The target was a WYL domain-containing protein from a Chloroflexota bacterium.

Target sequence: MQFSRRSEPLRLIATRLGLPVVETIMRAATVNEALRITVYYHDERAPDSVATLKRGHGSACQLEVVYDKSPRRAMLHYDIPVERYRKLLGALRRAKFDRLDDEEDLPYTGVDWWLIERAAGSFYHDIALCPTSARGHHREVVLALREHLSEAVHQGV

Starting binder sequence: SVDEEAARLALKAAKDSGKLSALYRLMLAFLREAGASEEIIELFREAYERAKANPEDEIDRENFFLFFKIAVGDYRRFLEYAEKIIPFLRRLLS

Here is the predicted structure of the unmutated complex.
Amino acid sequence: MQFSRRSEPLRLIATRLGLPVVETIMRAATVNEALRITVYYHDERAPDSVATLKRGHGSACQLEVVYDKSPRRAMLHYDIPVERYRKLLGALRRAKFDRLDDEEDLPYTGVDWWLIERAAGSFYHDIALCPTSARGHHREVVLALREHLSEAVHQGV
Amino acid sequence: SVDEEAARLALKAAKDSGKLSALYRLMLAFLREAGASEEIIELFREAYERAKANPEDEIDRENFFLFFKIAVGDYRRFLEYAEKIIPFLRRLLS
Repeated sequence: MQFSRRSEPLRLIATRLGLPVVETIMRAATVNEALRITVYYHDERAPDSVATLKRGHGSACQLEVVYDKSPRRAMLHYDIPVERYRKLLGALRRAKFDRLDDEEDLPYTGVDWWLIERAAGSFYHDIALCPTSARGHHREVVLALREHLSEAVHQGV
Repeated sequence: SVDEEAARLALKAAKDSGKLSALYRLMLAFLREAGASEEIIELFREAYERAKANPEDEIDRENFFLFFKIAVGDYRRFLEYAEKIIPFLRRLLS
């Protein structure tokens, strides 16, 4: 499993929350596919978050969103219809997510980051991007998530 | 504020002058004071070693600083701490 270079600091958010890495999640016999979105706010105006979607054997997808430093919204659970998940995957495929590299030419400070991880069987791919300045296919990924899985990127309070 | 700008300039100067080890020790002390786990401390050490080994690699340097900012949890508190010791840090690095 090869991670993007820019993902390293962002993975710390899941580590701080005590969440298993995606590789560990994929070892469970009940998980065929996983999608994780890590949201980082550079100015701390909202809690960082890690959303993990799991798809199993034909049941609805399970989405868990964990917010850092937010006791009232420390963990939220959603049942996501498989139809919505399939629309999201279609949009990610059109954005060429599986072959897309990290967004380049971004400053180290003063920007928010999303880390998006997708796993299916032995496949794994991740990208890091800035949700407010993303262009081209990176912008299409942002729009896909906001349209089809807004729970994963919704700003906590 | 002037204090935040001074802290930013001091950190930039330490980065540019190759005094990364002194900055790392300060950052490490603050992470421990803030209660960072040993796992986080080890990951931070690894990010530091990469940045030290590859001084011209902008991504390794950016990861080192972003890693610290995320790990500390309260970056404003770190900036306040760094401001109080900037004169001491300059003497130590000179």

All structures and outcomes described here were computed with a structural model, so they are plausible predictions that no measurement has verified.

## Step 1: Lys69Ile

The binder's Lys69, on helix 4, hydrogen-bonded to the backbone of target His42. Of the two, the starting design and the Lys69Ile variant, neither was predicted to be the better binder, so the starting design remained the incumbent.

Isoleucine gave up the hydrogen bond and rested against target Thr109. The binder's Ile70 also reached target Ile13, while its Leu66 left target Tyr40 and Tyr108. These gains and losses probably cancelled.

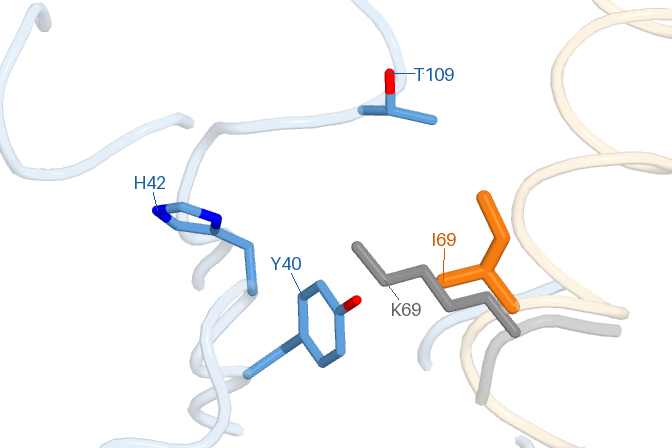
Lys69Ile with target Tyr40, His42 and Thr109, the old side chain in gray, the new one in orange and target residues in blue. These views use one predicted model apiece and draw its polar contacts as dashes; only those that persist from model to model count as bonds in the text.

## Step 2: Arg50Leu

On helix 3 of the binder, Arg50 formed a salt bridge with target Glu8. Introduced into this binder, Arg50Leu was a major setback for predicted binding and was discarded.

Leucine found no lasting partner on the target. Being shorter and uncharged, it could not pair with the glutamate, and that loss probably explained the result.

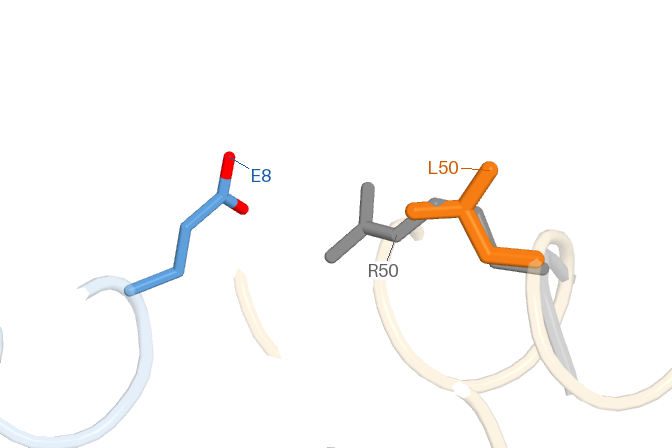
Arg50Leu with target Glu8.

## Step 3: Asn63Tyr

The binder's Asn63, in helix 4, hydrogen-bonded to the backbone of target Arg5 and lay against target Pro9. With Asn63Tyr applied, binding was presumably much reduced, and the incumbent stayed.

The model could no longer place the binder reliably. A small amide can satisfy a backbone polar group in a tight space, and a tyrosine ring was unlikely to reproduce that fit.

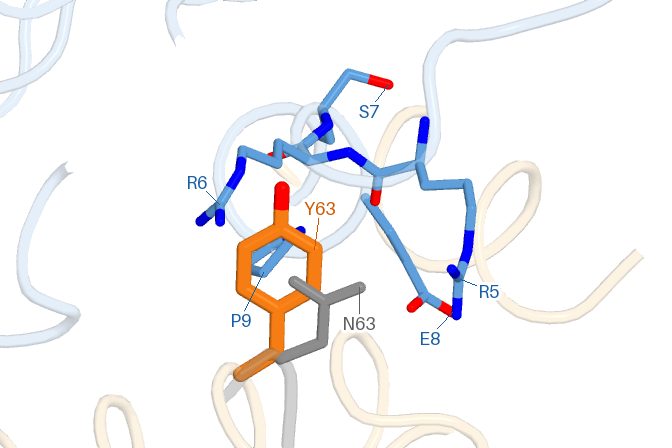
Asn63Tyr laid onto the incumbent's pose, with target Arg5 through Pro9.

## Step 4: Asp60Tyr

Asp60, also in the binder's helix 4, made a salt bridge with target Arg5. Taken on its own, Asp60Tyr appeared neutral for predicted binding and was not adopted.

Tyrosine only grazed the arginine. The binder's Asp57, in the preceding loop, also paired with target Arg5, which may have made the second salt bridge dispensable.

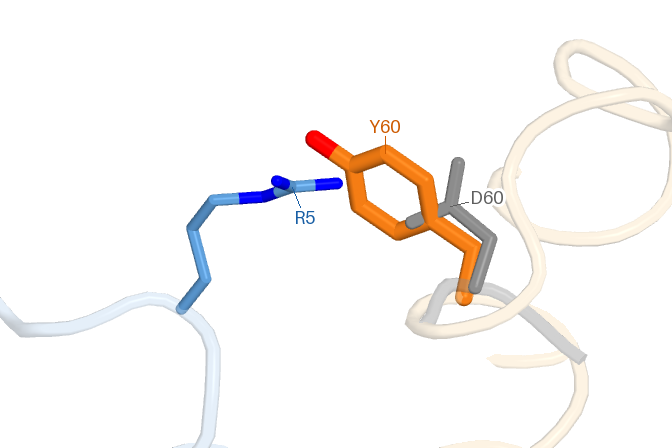
Asp60Tyr with target Arg5.

## Step 5: Leu43Phe

Leu43, on the binder's helix 3, had no persistent contact with the target. Leu43Phe weakened predicted binding and was dropped.

The ring made only glancing contact with target Leu12 and Thr15. Its rigid bulk may have fitted poorly against this target helix, although the contacts alone did not show why.

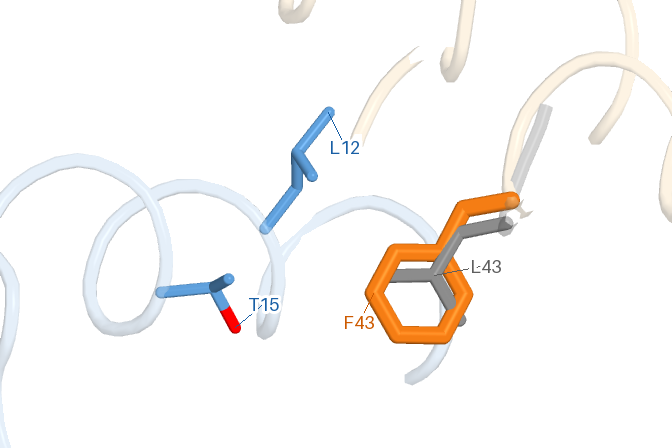
Leu43Phe with target Leu12 and Thr15.

## Step 6: Ala71Gly

Near the end of the binder's helix 4, Ala71 lightly touched target Leu12. When it came to Ala71Gly, modelled binding got much worse, so alanine stayed.

No dependable pose emerged, a large effect for the removal of a methyl group. Glycine favors a helix far less than alanine does, so it may have loosened this end of helix 4 and left a small void.

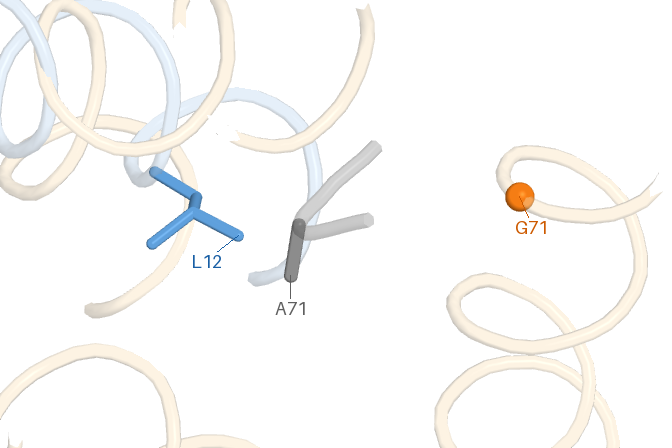
Ala71Gly laid onto the incumbent's pose, with target Leu12.

## Step 7: Ile59Gln

Early in helix 4, the binder's Ile59 leaned on target Arg5. Of the two, the incumbent and the Ile59Gln variant, the predicted better binder was the incumbent, by a wide margin.

Glutamine kept that packing, added a hydrogen bond to Arg5 and made a backbone hydrogen bond with target Tyr108. The binder's Leu43 also gained contact with target Leu12. These gains did not explain the decline. One possibility was that new hydrogen bonds, which must compete with water, were worth less than a branched hydrophobic side chain.

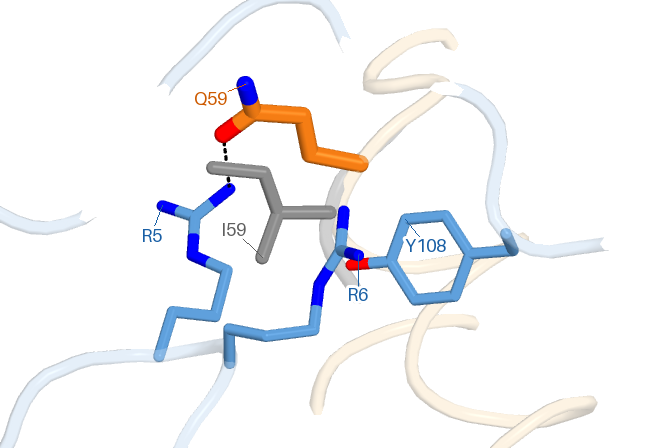
Ile59Gln with target Arg5, Arg6 and Tyr108.

## Step 8: Glu62Ala/Leu66His

Both changes fell in the binder's helix 4, where Glu62 touched target Tyr108 and Leu66 sat against target Pro9, Tyr40 and Tyr108. Introduced together, Glu62Ala/Leu66His was a severe setback for computed binding, and neither change was kept.

Ala62 still reached Tyr108, but His66 retained only Pro9. A polar imidazole plausibly suited this cluster of target rings less well than leucine, but the paired changes left the blame unassigned.

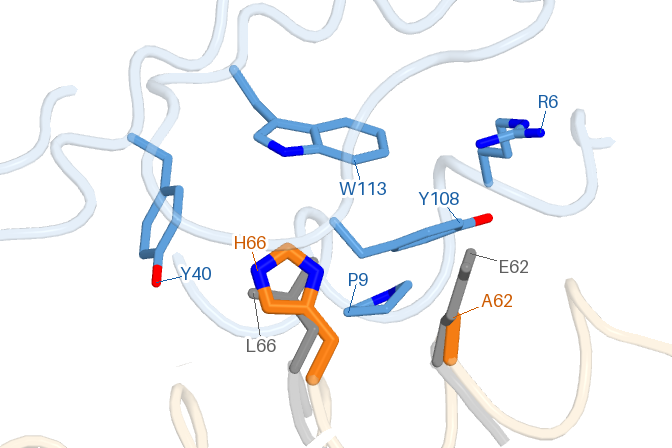
Glu62Ala/Leu66His with target Arg6, Pro9, Tyr40, Tyr108 and Trp113.

## Step 9: Ala71Arg

This step returned to the binder's Ala71 and its faint contact with target Leu12. With Ala71Arg applied, binding was expected to be greatly reduced, and the change was rejected.

The complex had no reliable arrangement. Arginine is comfortable in helices, so the backbone explanation offered for glycine did not extend to it. More likely, a long charged side chain had too little room beside the target's leucine.

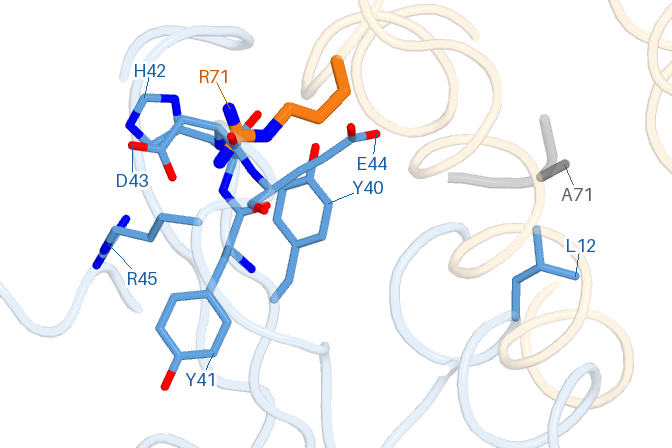
Ala71Arg laid onto the incumbent's pose, with target Leu12 and Tyr40 through Arg45.

## Step 10: Ala71Lys

Here lysine replaced the same binder alanine next to target Leu12. Taken on its own, Ala71Lys appeared to disfavor binding strongly in the model, and the incumbent was retained.

Again the binder's placement was uncertain. Together, the glycine, arginine and lysine variants suggested that this position needed something small, nonpolar and helix-forming, despite how little of the target it touched.

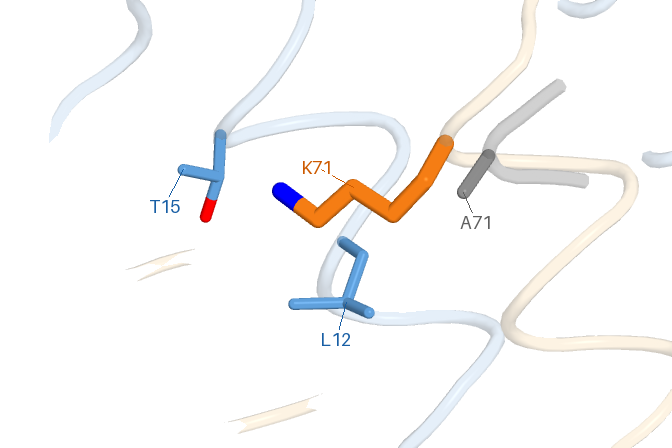
Ala71Lys with target Leu12 and Thr15.

## Step 11: Phe65Trp

The binder's Phe65, in helix 4, rested on Tyr108 in a target loop. Phe65Trp greatly improved predicted binding, and this variant became the incumbent.

The tryptophan itself only brushed target Thr109, but new contacts appeared elsewhere. The binder's Glu4 packed against Thr109, its Glu5 hydrogen-bonded to that threonine, and its Tyr75 met target Asp43. The larger ring may have adjusted how the binder sat against the target's loops, since its own contact hardly accounted for the gain.

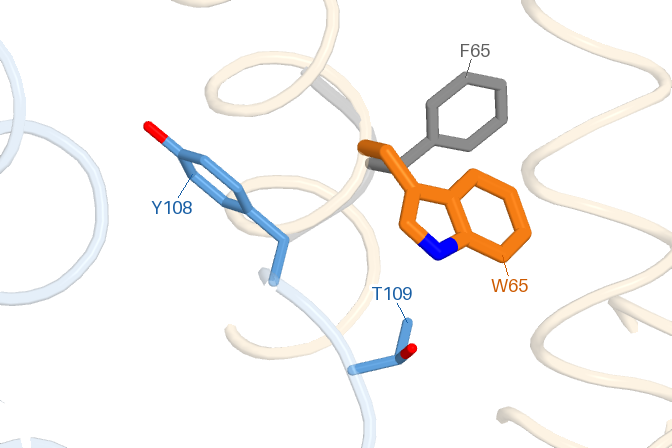
Phe65Trp with target Tyr108 and Thr109.

## Step 12: Asn63Leu

In the new incumbent, the binder's Asn63 held the backbone of target Arg5, touched target Pro9 and also hydrogen-bonded to target Tyr108. As for Asn63Leu, predicted binding got far worse, and asparagine was kept.

The binder adopted a different pose, with Leu63 just skimming target Leu12. Leucine is close to asparagine in size but has no side-chain hydrogen-bonding groups. Read alongside the tyrosine variant, this suggested that precisely placed polar atoms helped set the binder's position.

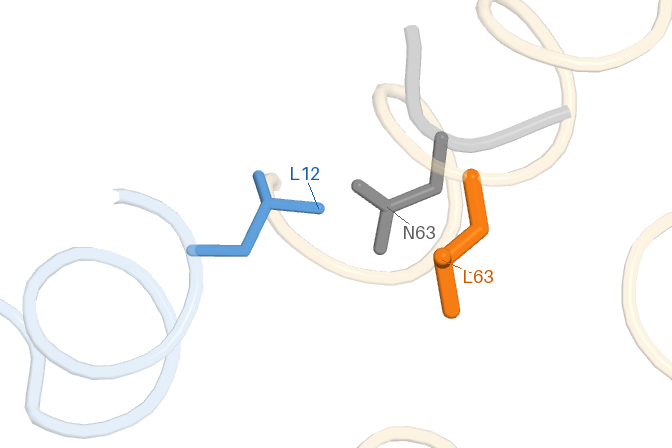
Asn63Leu with target Leu12, the previous binder laid onto the variant's pose.

## Step 13: Asn63His/Gly73Met

This step altered both the binder's Asn63, with its links to target Arg5, Pro9 and Tyr108, and its Gly73, a loop residue after helix 4 in slight contact with target Arg16, Glu44 and Lys69. Of the two designs, the incumbent was predicted to be much the better binder, and it stayed.

The variant yielded no trustworthy pose. Histidine may have missed the amide's hydrogen-bond geometry, or methionine may have strained the loop, and this step could not separate the two.

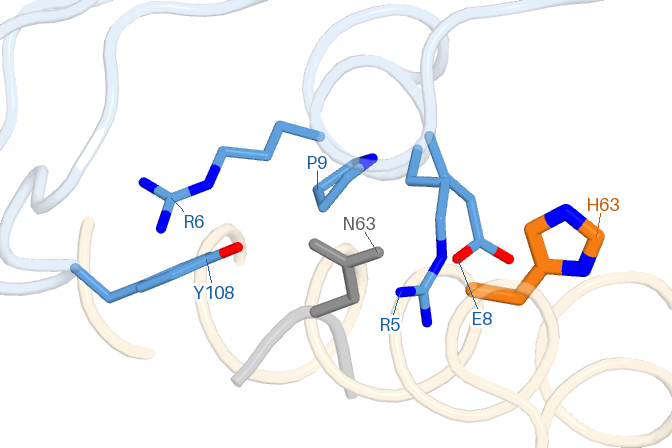
Asn63His laid onto the incumbent's pose, with target Arg5, Arg6, Glu8, Pro9 and Tyr108.

## Step 14: Gly73Asn

The binder's Gly73, loosely adjoining target Arg16, Glu44 and Lys69, was next changed alone. Introduced into this binder, Gly73Asn was a large setback for predicted binding and was not carried forward.

Asparagine lay against target Arg16 and hydrogen-bonded to it. The binder's Leu43 gained target Leu12 and its Asn63 packed against target Tyr108, but its Ile40 lost Leu12, and its Glu4 and Glu5 lost target Thr109. This reshuffling suggested that the loop needed glycine's small size or backbone freedom.

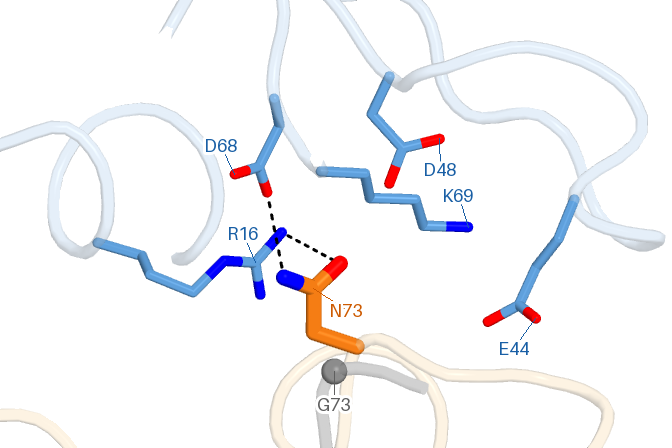
Gly73Asn with target Arg16, Glu44 and Lys69.

## Step 15: Ile70Lys

The binder's Ile70, in helix 4, nestled among target Pro9, Leu10, Leu12 and Tyr40, while its backbone hydrogen-bonded to target Arg16. With Ile70Lys applied, binding was presumably far weaker, and the incumbent stood.

The model settled on no convincing complex. Lysine would have brought a charge into a largely hydrophobic pocket, probably paying a heavy price for shedding water while filling the space poorly.

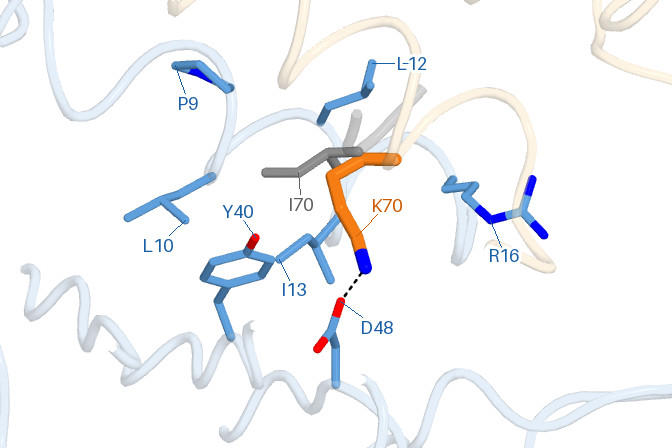
Ile70Lys with target Pro9, Leu10, Leu12, Ile13, Arg16 and Tyr40.

## Step 16: Lys12Glu/Glu58Pro

Neither the binder's Lys12, in helix 1, nor its Glu58, at the start of helix 4, touched the target consistently. Taken as a pair, Lys12Glu/Glu58Pro appeared to favor binding in the model, and the variant became the incumbent.

Both new residues also lacked stable target contacts. The binder's Glu62 gained a salt bridge with target Arg6, while its Glu4 and Glu5 released target Thr109. Proline often suits the beginning of a helix and may have steadied helix 4, but the altered charges could also have mattered, so neither change could be credited alone.

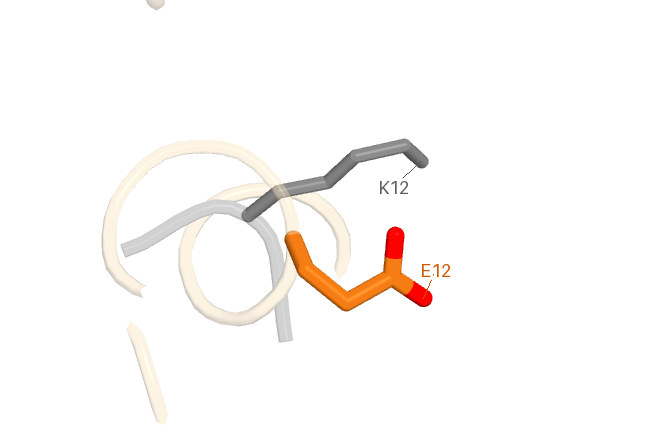
Lys12Glu, with no target residue near enough to be drawn.

## Step 17: Phe67Thr

The binder's Phe67, in helix 4, pressed against target Pro9 and Leu12. Phe67Thr improved predicted binding and was carried forward.

Threonine touched those residues only lightly, but the binder's Leu43 now packed against target Thr15 and its Leu66 against target Trp113. Removing the bulky ring may have let helices 3 and 4 settle more snugly onto the target.

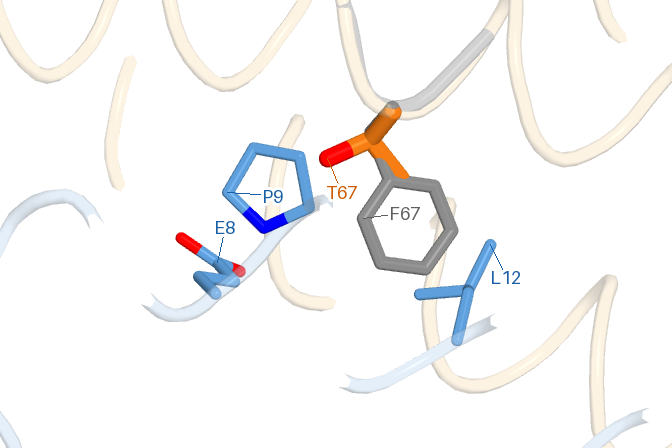
Phe67Thr with target Glu8, Pro9 and Leu12.

## The resulting design

The best design overall carried Lys12Glu/Glu58Pro/Phe65Trp/Phe67Thr. It was predicted to bind far better than the starting design, with a confidently modelled interface.

Final binder sequence: SVDEEAARLALEAAKDSGKLSALYRLMLAFLREAGASEEIIELFREAYERAKANPEDPIDRENFWLTFKIAVGDYRRFLEYAEKIIPFLRRLLS

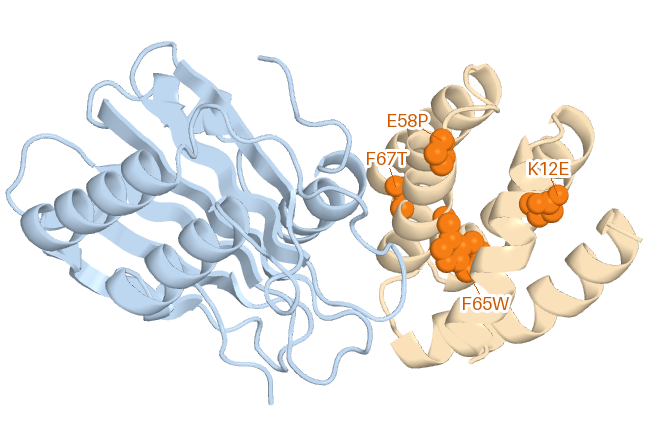
The whole final complex, with the target in pale blue, the binder in pale orange and side chains that differ from the start as orange spheres.

## What the predictions favored

The predictions favored a hydrophobic center on the binder's helix 4. Ile70 filled the pocket of target Pro9, Leu10, Leu12 and Tyr40, with Leu66 beside it on target Pro9, Tyr40 and Trp113. From helix 3, the binder's Leu43 covered target Leu12 and Thr15. Tryptophan was preferred at binder position 65, where it ultimately rested on target Tyr108, whereas the smaller threonine was preferred at 67.

Around this center, the model favored the binder's Asn63 amide against the backbone of target Arg5, its hydrophobic Ile59 along that arginine, and its positive Arg50 opposite target Glu8. Acidic binder residues paired with target Arg5 and Arg6, although Asp60 was replaceable, as was the binder's Lys69. Glu12 and Pro58 of the binder were supported only as a pair.

The predictions argued against a positive charge at binder position 70, aromatic bulk at 43 and 67, and replacing Arg50, Asn63, Ala71 or Gly73. They also warned against judging a change by its own contacts: added hydrogen bonds at binder positions 59 and 73 came with weaker predicted binding, while the retained changes seemed to act mainly through the fit of other residues.